Side-chain recognition between a minibinder and a DUF5301 domain

A site built from loops and strands, with acidic and basic side chains lying among nonpolar and aromatic ones, poses a mixed chemical problem. A partner has to cover the nonpolar surface while compensating any polar group that it takes out of water. Such a site on the DUF5301 domain-containing protein from Eubacteriales was the target for a series of variants of a 74-residue helical minibinder.

Target sequence: MKKILSFLIAGIMACSAAGCSKKNANPISLPEESTIQSIDITVGEKTEKYSDSEWISQCISSMNNAQATAKESVQDIPQVDEYIKIDINTEGAKSTLFVYLEKNDYYIEQPYQGIYKTDSAFYQTITGNH

Starting binder sequence: QLQQLMAENRRFLRALVRRRKAEGGDAPLTRAETRRARELKRRLEAELERAPATPSQQPRAYGQLRYFEYLLQQ

Structure prediction before any mutation:
């Protein structure tokens, strides 16, 4: 287990030619898509479960496309008034991320991994708004 | 105990992030911060070995461990 965590850190050395001057978060760390059974989205008191493979594929792709920021995640939950919880369910395990709007920008926060900038299209998708 | 250690770790990491942000966001760790981070990481590793758990059982503890590893390799 410690070996896996150390390996993940070592794998970040590849930088684009244009952007290596500033520290950004490690890449978002999501389960392999083929291992995902469902995704639970909690907005307020309501939880919606998504088990459709096409929906799950798009959700995972969107989260993997989010841009790492230099913001640090050093908390168990976001330090904001309102957030959406995403639970990615695999066999015997659950990965939890959070989504929120802050000063007109949309973010995904993975505790202790990073804060990633996403967009309104992703936000509308997970809240059921079109 | 694991929970008490994790709370102590959050306080340290929050203070460290606040200090680095005030100095431009990419300020290096001080010597004292580095020593403390190494100590806290070692204690977290010891707790996870004493009461073994998988990352899925203790995702926040392993998250903190991953963050300490990232922090100390800068």
């Amino acid at each position: 287990m410690k070996k896996i965590l150390s390996f993940l850190i070592a794998g970040i050395m590849a930088c684009s030619a244009a952007g290596c001057s500033k520290k950004n978060a490690n890449p978002i760390s999501l389960p392999e898509e083929s291992t995902i059974q469902s995704i639970d989205i909690t907005v307020g008191e309501k939880t919606e479960k998504y088990s459709d493979s096409e929906w799950i594929s798009q959700c995972i792709s969107s989260m993997n496309n989010a841009q790492a920021t230099a913001k640090e995640s050093v908390q168990d939950i976001p330090q904001v008034d309102e957030y959406i919880k995403i639970d990615i369910n695999t066999e015997g395990a659950k990965s939890t991320l959070f989504v929120y709007l802050e000063k007109n920008d949309y973010y995904i926060e993975q505790p202790y991994q990073g804060i990633y900038k996403t967009d309104s299209a992703f936000y509308q998708t997970i809240t059921g708004n079109h | 105990q694991l929970q008490q250690l994790m709370a102590e770790n959050r306080r340290f990491l929050r203070a460290l992030v606040r200090r680095r942000k005030a100095e431009g966001g990419d300020a290096p760790l001080t010597r004292a911060e580095t020593r403390r981070a190494r100590e806290l990481k070692r204690r977290l590793e010891a707790e996870l070995e004493r009461a073994p758990a998988t990352p899925s059982q203790q995702p926040r503890a392993y998250g903190q461990l991953r963050y300490f590893e990232y922090l100390l390799q800068q």

Each trial made one or two substitutions in the binder and was compared with the parent, the best design up to that point. All structures and outcomes were computed predictions, and none was checked by experiment.

Trial 1 made Y67D in helix 3, where the binder's Tyr67 hydrogen-bonded to target Glu72 and lay against Glu72, Val74 and Tyr112. The substitution was predicted to be strongly deleterious. The variant could not be placed reliably, so its contacts were unknown. Aspartate probably gave up the broad surface of the ring while bringing a negative charge near the target's glutamate.

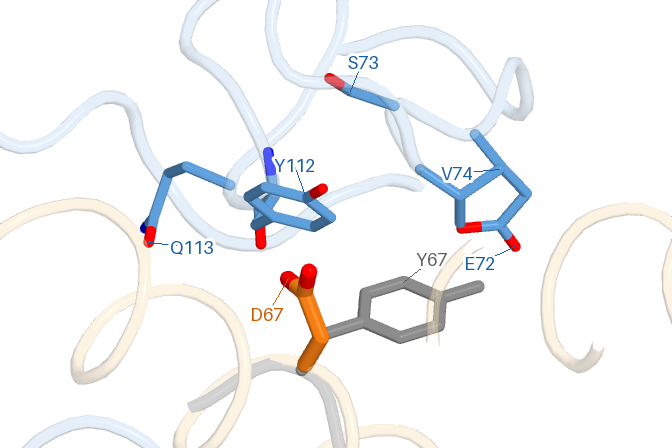
Y67D is laid onto the parent's pose, with the old side chain gray, the new one orange and target Glu72, Ser73, Val74, Tyr112 and Gln113 blue. In every panel, a dashed line is a polar contact in that particular model; the text follows the consensus of the predictions, so the two can differ.

Trial 2 made R10N/L65Y. Binder Arg10, in helix 1, formed a salt bridge with target Asp76, whereas binder Leu65, in helix 3, had no consistent contact with the target. The calculation disfavored the pair and gave no dependable binding geometry. Asparagine is short and uncharged, making loss of the salt bridge a plausible cause, although the two substitutions were not separated.

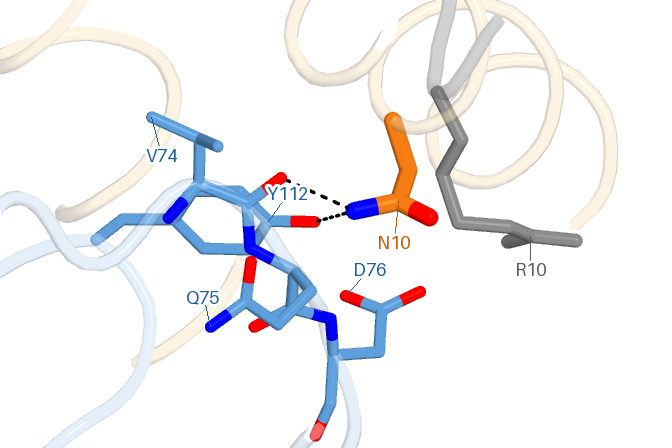
R10N is shown with target Val74, Gln75, Asp76 and Tyr112.

In trial 3, R10A/E45D replaced the same partner of target Asp76 along with binder Glu45, a helix 2 residue with no lasting target contact. This was predicted to diminish binding. The binder's position became uncertain. Alanine cannot pair with a carboxylate, but this trial alone could not exclude an effect from helix 2.

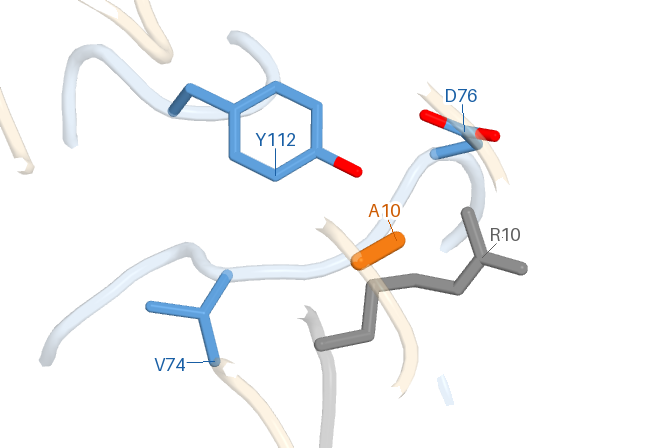
R10A is shown with target Val74, Asp76 and Tyr112.

Trial 4 introduced G63N at a helix 3 glycine that only grazed target Tyr112. The predicted effect was very harmful, and no reliable complex emerged. So light a contact did not itself explain the loss, but the absence of a side chain may have been what let the helix approach the target closely.

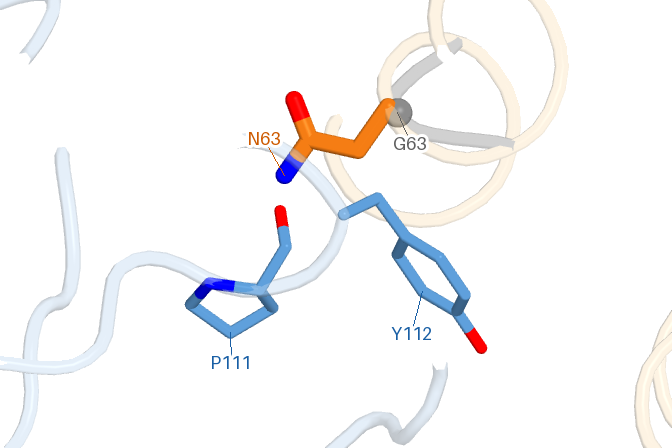
G63N is laid onto the parent's pose beside target Pro111 and Tyr112.

Trial 5, L13K/L65M, changed binder Leu13, which rested against target Val74 from helix 1, and the noncontacting binder Leu65. The pair was strongly disfavored by the calculation. New contacts could not be assigned. The cost of burying a lysine charge against valine offered a likely reason, though the methionine may have contributed.

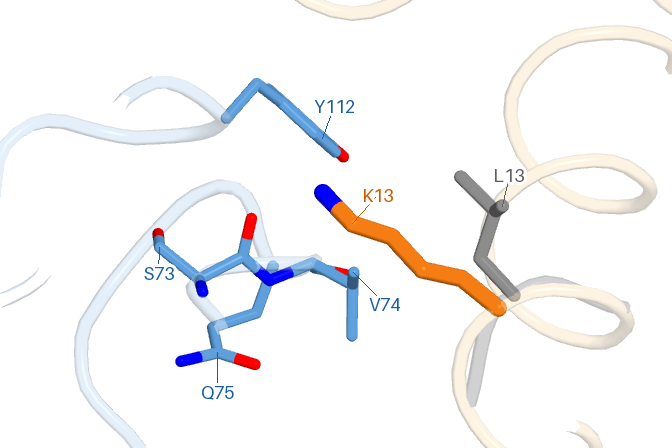
L13K is laid onto the parent's pose beside target Ser73, Val74, Gln75 and Tyr112.

Trial 6 made Q64I/Q73M in helix 3. Binder Gln64 lay against target Tyr112 and hydrogen-bonded to it, while binder Gln73 had no regular partner on the target. The substitutions were predicted to diminish binding sharply, leaving the arrangement of the chains in doubt. The isoleucine side chain cannot form a hydrogen bond, which may have accounted for some of the loss.

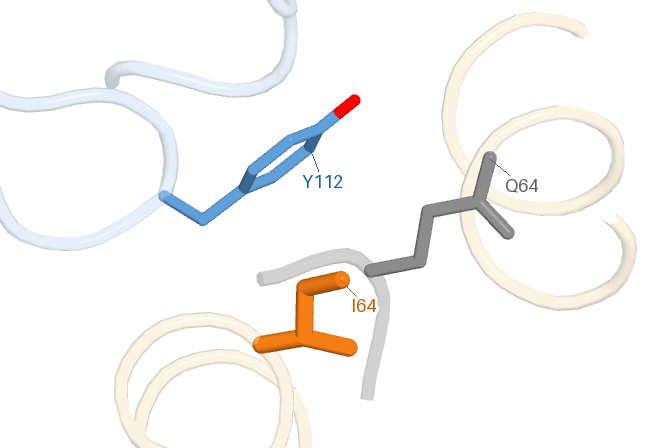
Q64I is shown with target Tyr112.

Trial 7 changed the same glutamines, the partner of target Tyr112 and the noncontacting one, through Q64V/Q73L. This pair was also predicted to be highly deleterious, with no trustworthy placement. Like isoleucine, valine is nonpolar and branched near the backbone, so both the hydrogen bond and the helix may have suffered. Neither trial isolated position 64.

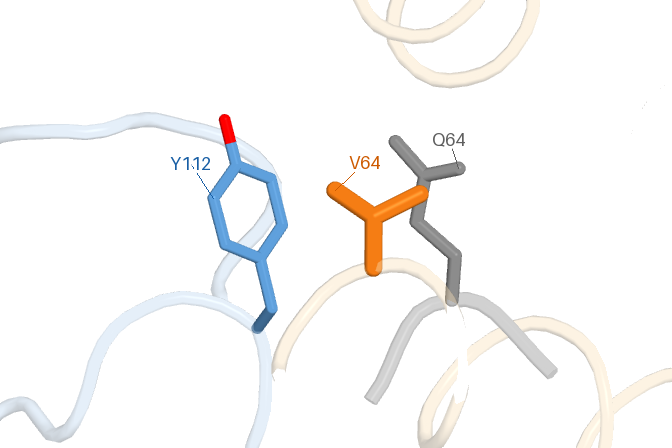
Q64V is shown with target Tyr112.

Trial 8 made L13E alone, at the leucine that touched target Val74. The calculation strongly disfavored it, and the binding mode was unresolved. Together with the lysine variant, this suggested that a charge of either sign was poorly suited to this nonpolar contact.

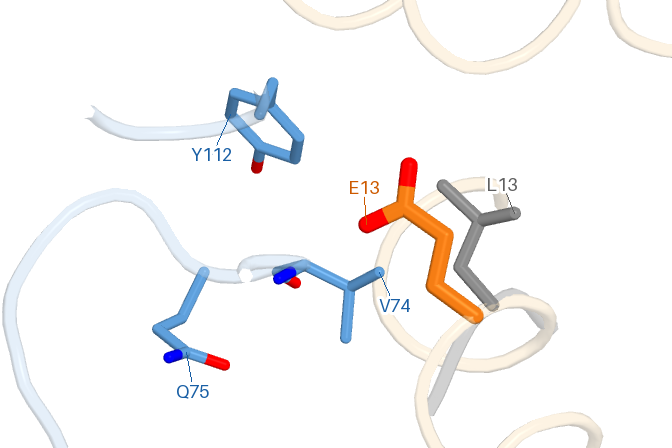
L13E is laid onto the parent's pose beside target Val74, Gln75 and Tyr112.

Trial 9 made R10A by itself, at the arginine paired with target Asp76. It was predicted to be harmful. Although no contacts could be read with confidence, the result implied that the salt bridge mattered and that R10A was enough to account for the outcome of trial 3.

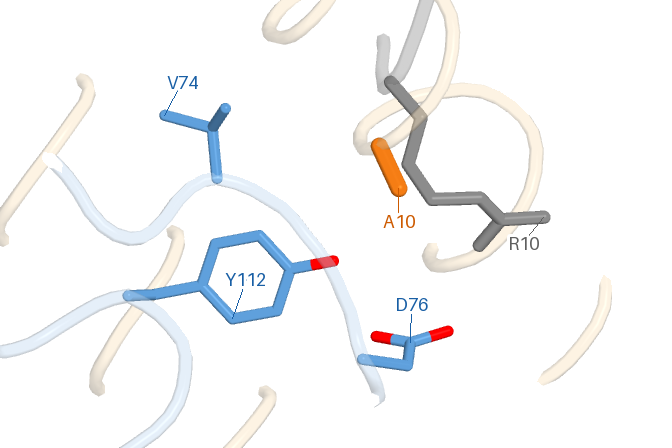
R10A appears beside target Val74, Asp76 and Tyr112.

In trial 10, R10K/Q73I exchanged that salt-bridging arginine for another basic residue and replaced the noncontacting binder Gln73. Binding was predicted to diminish greatly, and the complex was poorly defined. Lysine keeps the charge but lacks the reach and flat hydrogen-bonding group of arginine, so charge alone may not have sufficed. Every variant altered at binder position 73 also fared badly, however, leaving the cause ambiguous.

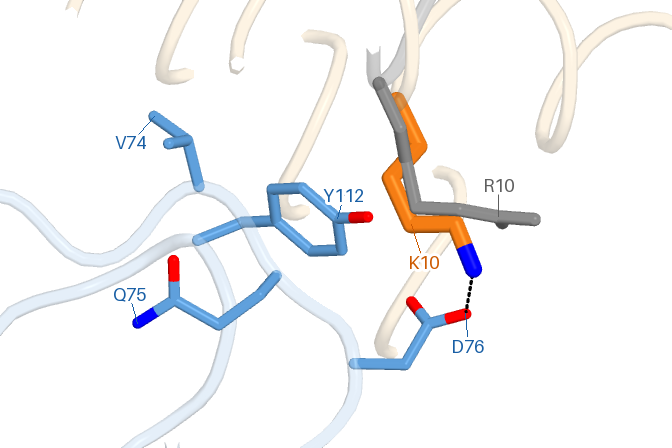
R10K is shown with target Val74, Gln75, Asp76 and Tyr112.

Trial 11 made R60I, with the starting design still the parent. Binder Arg60, in helix 3, hydrogen-bonded to the backbone of target Asp76 and lay against Asp76, Pro111 and Tyr112. The substitution was predicted to boost binding greatly, and the variant became the parent. Ile60 kept contact with target Asp76 and Tyr112 without the hydrogen bond, and binder Leu13 now reached target Tyr112 as well. Removing water from a charged group beside proline and tyrosine rings had probably cost more than the hydrogen bond repaid.

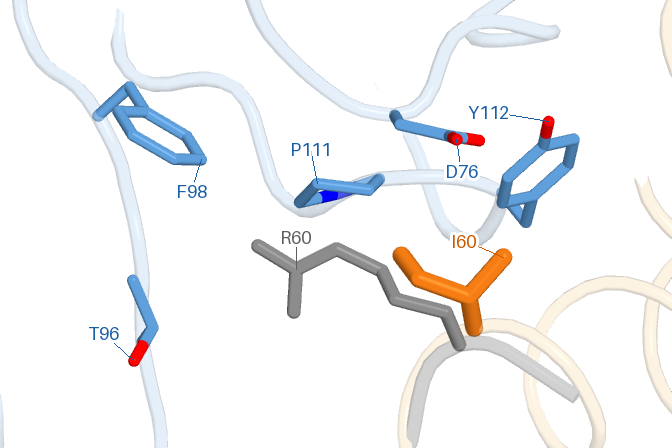
R60I is shown with target Asp76, Thr96, Phe98, Pro111 and Tyr112.

Trial 12 made I60Y, replacing the isoleucine that touched target Asp76 and Tyr112. The exchange was predicted to be neutral, and the parent was retained. Tyr60 touched both residues and also target Pro111, but binder Leu13 lost its contact with target Tyr112, and binder Ser56 lost a hydrogen bond to the backbone of target Lys94. The gains and losses may have roughly cancelled.

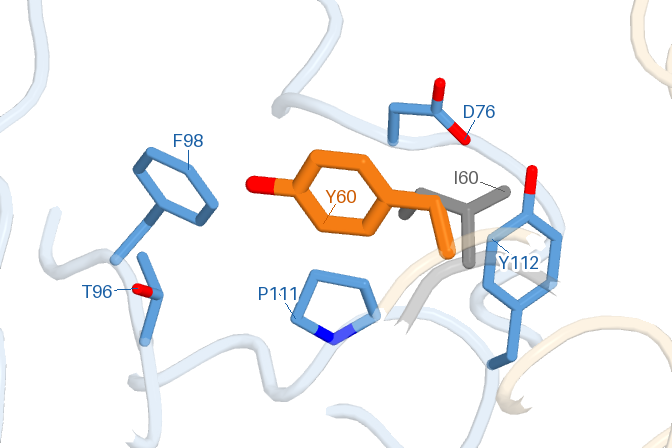
I60Y is shown with target Asp76, Thr96, Phe98, Pro111 and Tyr112.

Trial 13 made R14L/Y67S. Binder Arg14, in helix 1, brushed target Val74, Gln75 and Gln79, while binder Tyr67 engaged target Glu72, Val74 and Tyr112. The combination was predicted to be very harmful and yielded no dependable geometry. Serine retains a hydroxyl but was probably too short to do the work of tyrosine. A contribution from R14L remained possible.

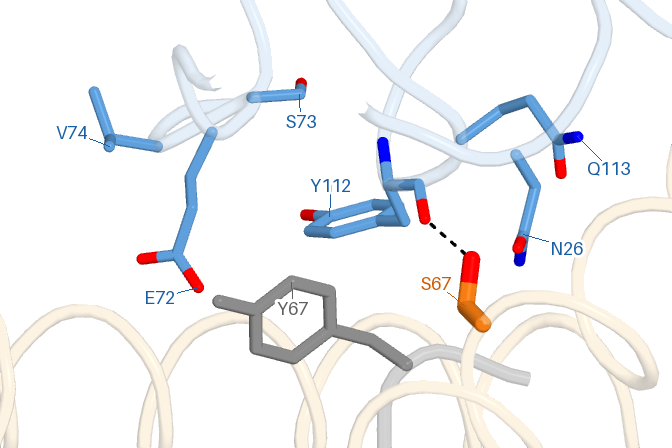
Y67S is shown with target Asn26, Glu72, Ser73, Val74, Tyr112 and Gln113.

Trial 14, R10Y/Y67K, altered both the arginine paired with target Asp76 and the tyrosine hydrogen-bonded to target Glu72. It was heavily disfavored by the calculation, which could not settle where the binder lay. Lysine could in principle pair with the glutamate, but any such gain apparently failed to offset losing the ring at position 67 and the salt bridge at position 10.

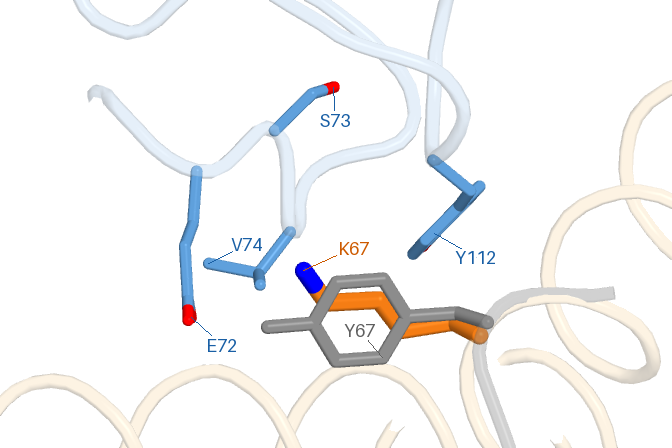
Y67K is shown with target Glu72, Ser73, Val74 and Tyr112.

Trial 15 made S56E/I60Y in helix 3. Binder Ser56 touched target Ala93 and hydrogen-bonded to the Lys94 backbone, and binder Ile60 met target Asp76 and Tyr112. The pair was predicted to be beneficial, and both substitutions entered the parent. Glu56 formed a salt bridge with target Lys94, while Tyr60 lay against target Asp76 and Pro111. Binder Arg10, Gln58 and Pro59 gained contacts with target Tyr112, Ala93 and Ser95, respectively. Since I60Y alone had been neutral, the new charge pair was the likely source of the gain, perhaps in concert with the tyrosine.

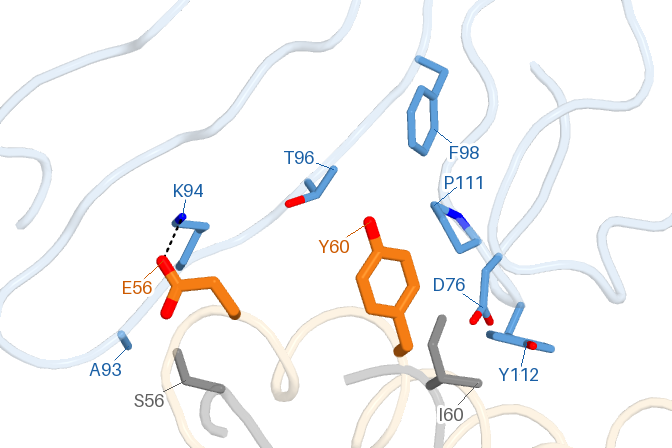
S56E/I60Y is shown with target Asp76, Ala93, Lys94, Thr96, Phe98, Pro111 and Tyr112.

Trial 16 introduced Q58E nearby, where binder Gln58 touched target Ala93 and hydrogen-bonded to the Lys94 backbone. The predicted effect was deleterious. Glu58 held no persistent contact with the target. A glutamine amide can donate a hydrogen bond to a backbone carbonyl, whereas a carboxylate cannot, which may explain why a similar shape was insufficient.

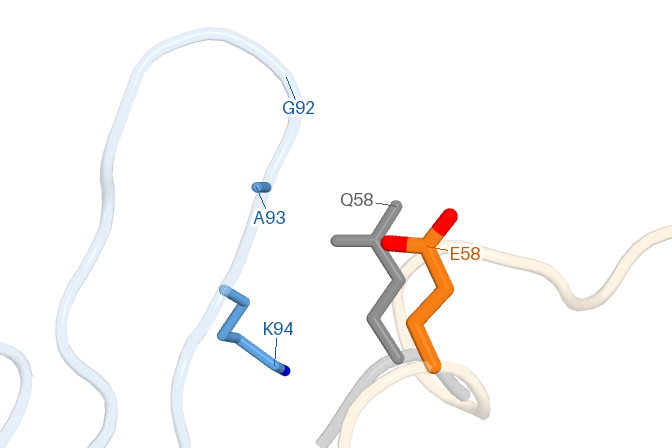
Q58E is shown with target Gly92, Ala93 and Lys94.

Trial 17 made P55V early in helix 3, at a proline in glancing contact with target Gly92, Ala93 and Lys94. It was predicted to diminish binding. Val55 found no consistent partner, and although binder Tyr60 gained contact with target Tyr112, binder Arg10 and Leu13 lost theirs. The salt bridge from binder Glu56 to target Lys94 also disappeared. The rigid proline may have helped to position this end of the helix.

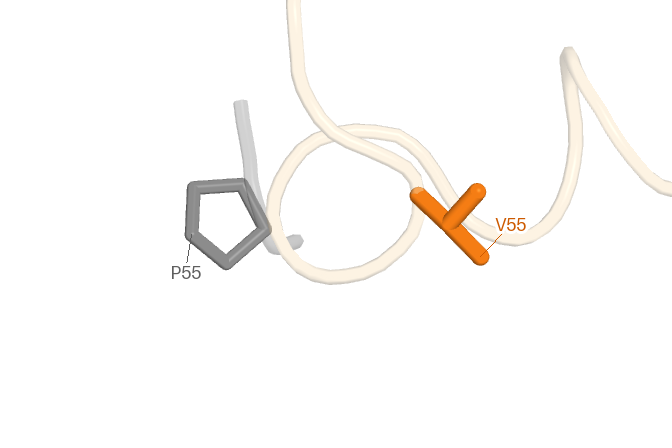
P55V is shown with the parent laid onto the new pose and no target residue near enough to be drawn.

Trial 18 made L13F/L16V in helix 1. Binder Leu13 rested against target Val74 and Tyr112, while binder Leu16 made no sustained target contact. The calculation favored the pair, which was carried into the parent. Phe13 kept the same partners, and Val16 still had none. Binder Tyr70 gained a hydrogen bond to target Glu72, binder Val17 lost contact with target Val74, and binder Arg10 fitted less closely against target Asp76 while keeping its salt bridge. The larger aromatic side chain may have filled the nonpolar patch better, but its effect was not separated from that of L16V.

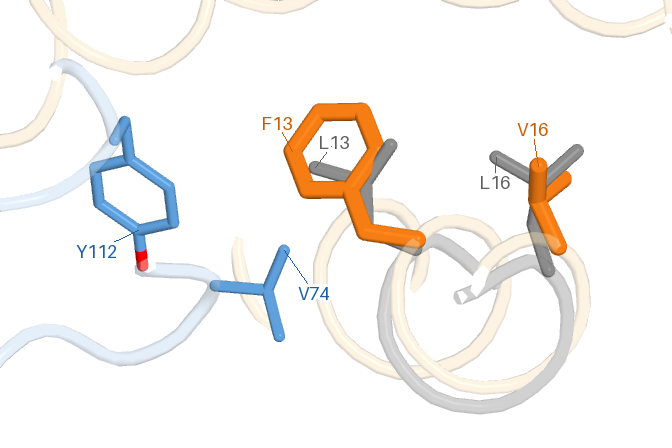
L13F/L16V is shown with target Val74 and Tyr112.

Trial 19 made Y60R, putting the starting residue in place of the tyrosine that touched target Asp76 and Pro111. This was predicted to be strongly deleterious and was not kept. Arg60 again hydrogen-bonded to the backbone of target Asp76 and touched Asp76 and Tyr112. Binder Glu56 gained contact with target Ala93 but lost its salt bridge, and binder Arg10 and Gln58 parted from target Tyr112 and Ala93, respectively. As in trial 11, an uncharged side chain seemed to suit this position better.

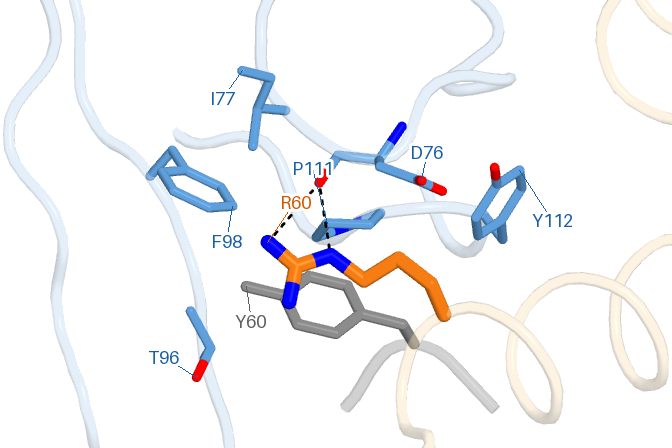
Y60R is shown with target Asp76, Ile77, Thr96, Phe98, Pro111 and Tyr112.

The best design overall was that of trial 18, which carried L13F/L16V/S56E/R60Y relative to the start. It was strongly favored over the starting design by the calculation, and its interface was modelled with confidence.

Final binder sequence: QLQQLMAENRRFFRAVVRRRKAEGGDAPLTRAETRRARELKRRLEAELERAPATPEQQPYAYGQLRYFEYLLQQ

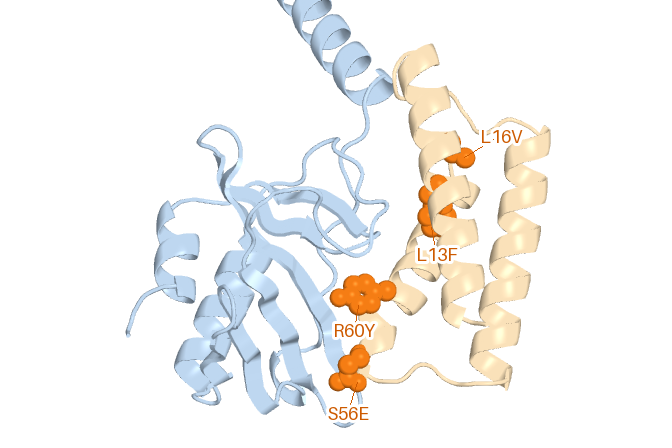
The whole final complex is shown with the target pale blue, the binder pale orange and the side chains that differ from the start as orange spheres.

The predictions favored a binder that used helices 1 and 3 to cover target Val74 and Tyr112, with polar partners arranged around them. On the binder, this meant a nonpolar residue at 13, best as phenylalanine alongside Val16, and isoleucine or tyrosine at 60. It also meant tyrosine at 67 to cover that patch and hydrogen-bond to target Glu72, glycine at 63, and probably glutamine at 64 for target Tyr112. Around this center, the calculation favored arginine at 10 opposite target Asp76, glutamate at 56 opposite target Lys94, glutamine at 58 for the backbone of that lysine, and proline at 55. Binder Asp26 and Arg66 also made hydrogen bonds in the final model, the former to the backbone of target Lys22 and Lys23 and the latter to target Gln113, but neither was varied.

The predictions argued against a charge at binder position 13, arginine at 60, a carboxylate at 58, added bulk at 63, and loss of the binder's Arg10, Pro55 or Tyr67. Charged side chains appeared useful where they formed a salt bridge with the target, and costly where they replaced a backbone hydrogen-bond partner or lay against nonpolar surface.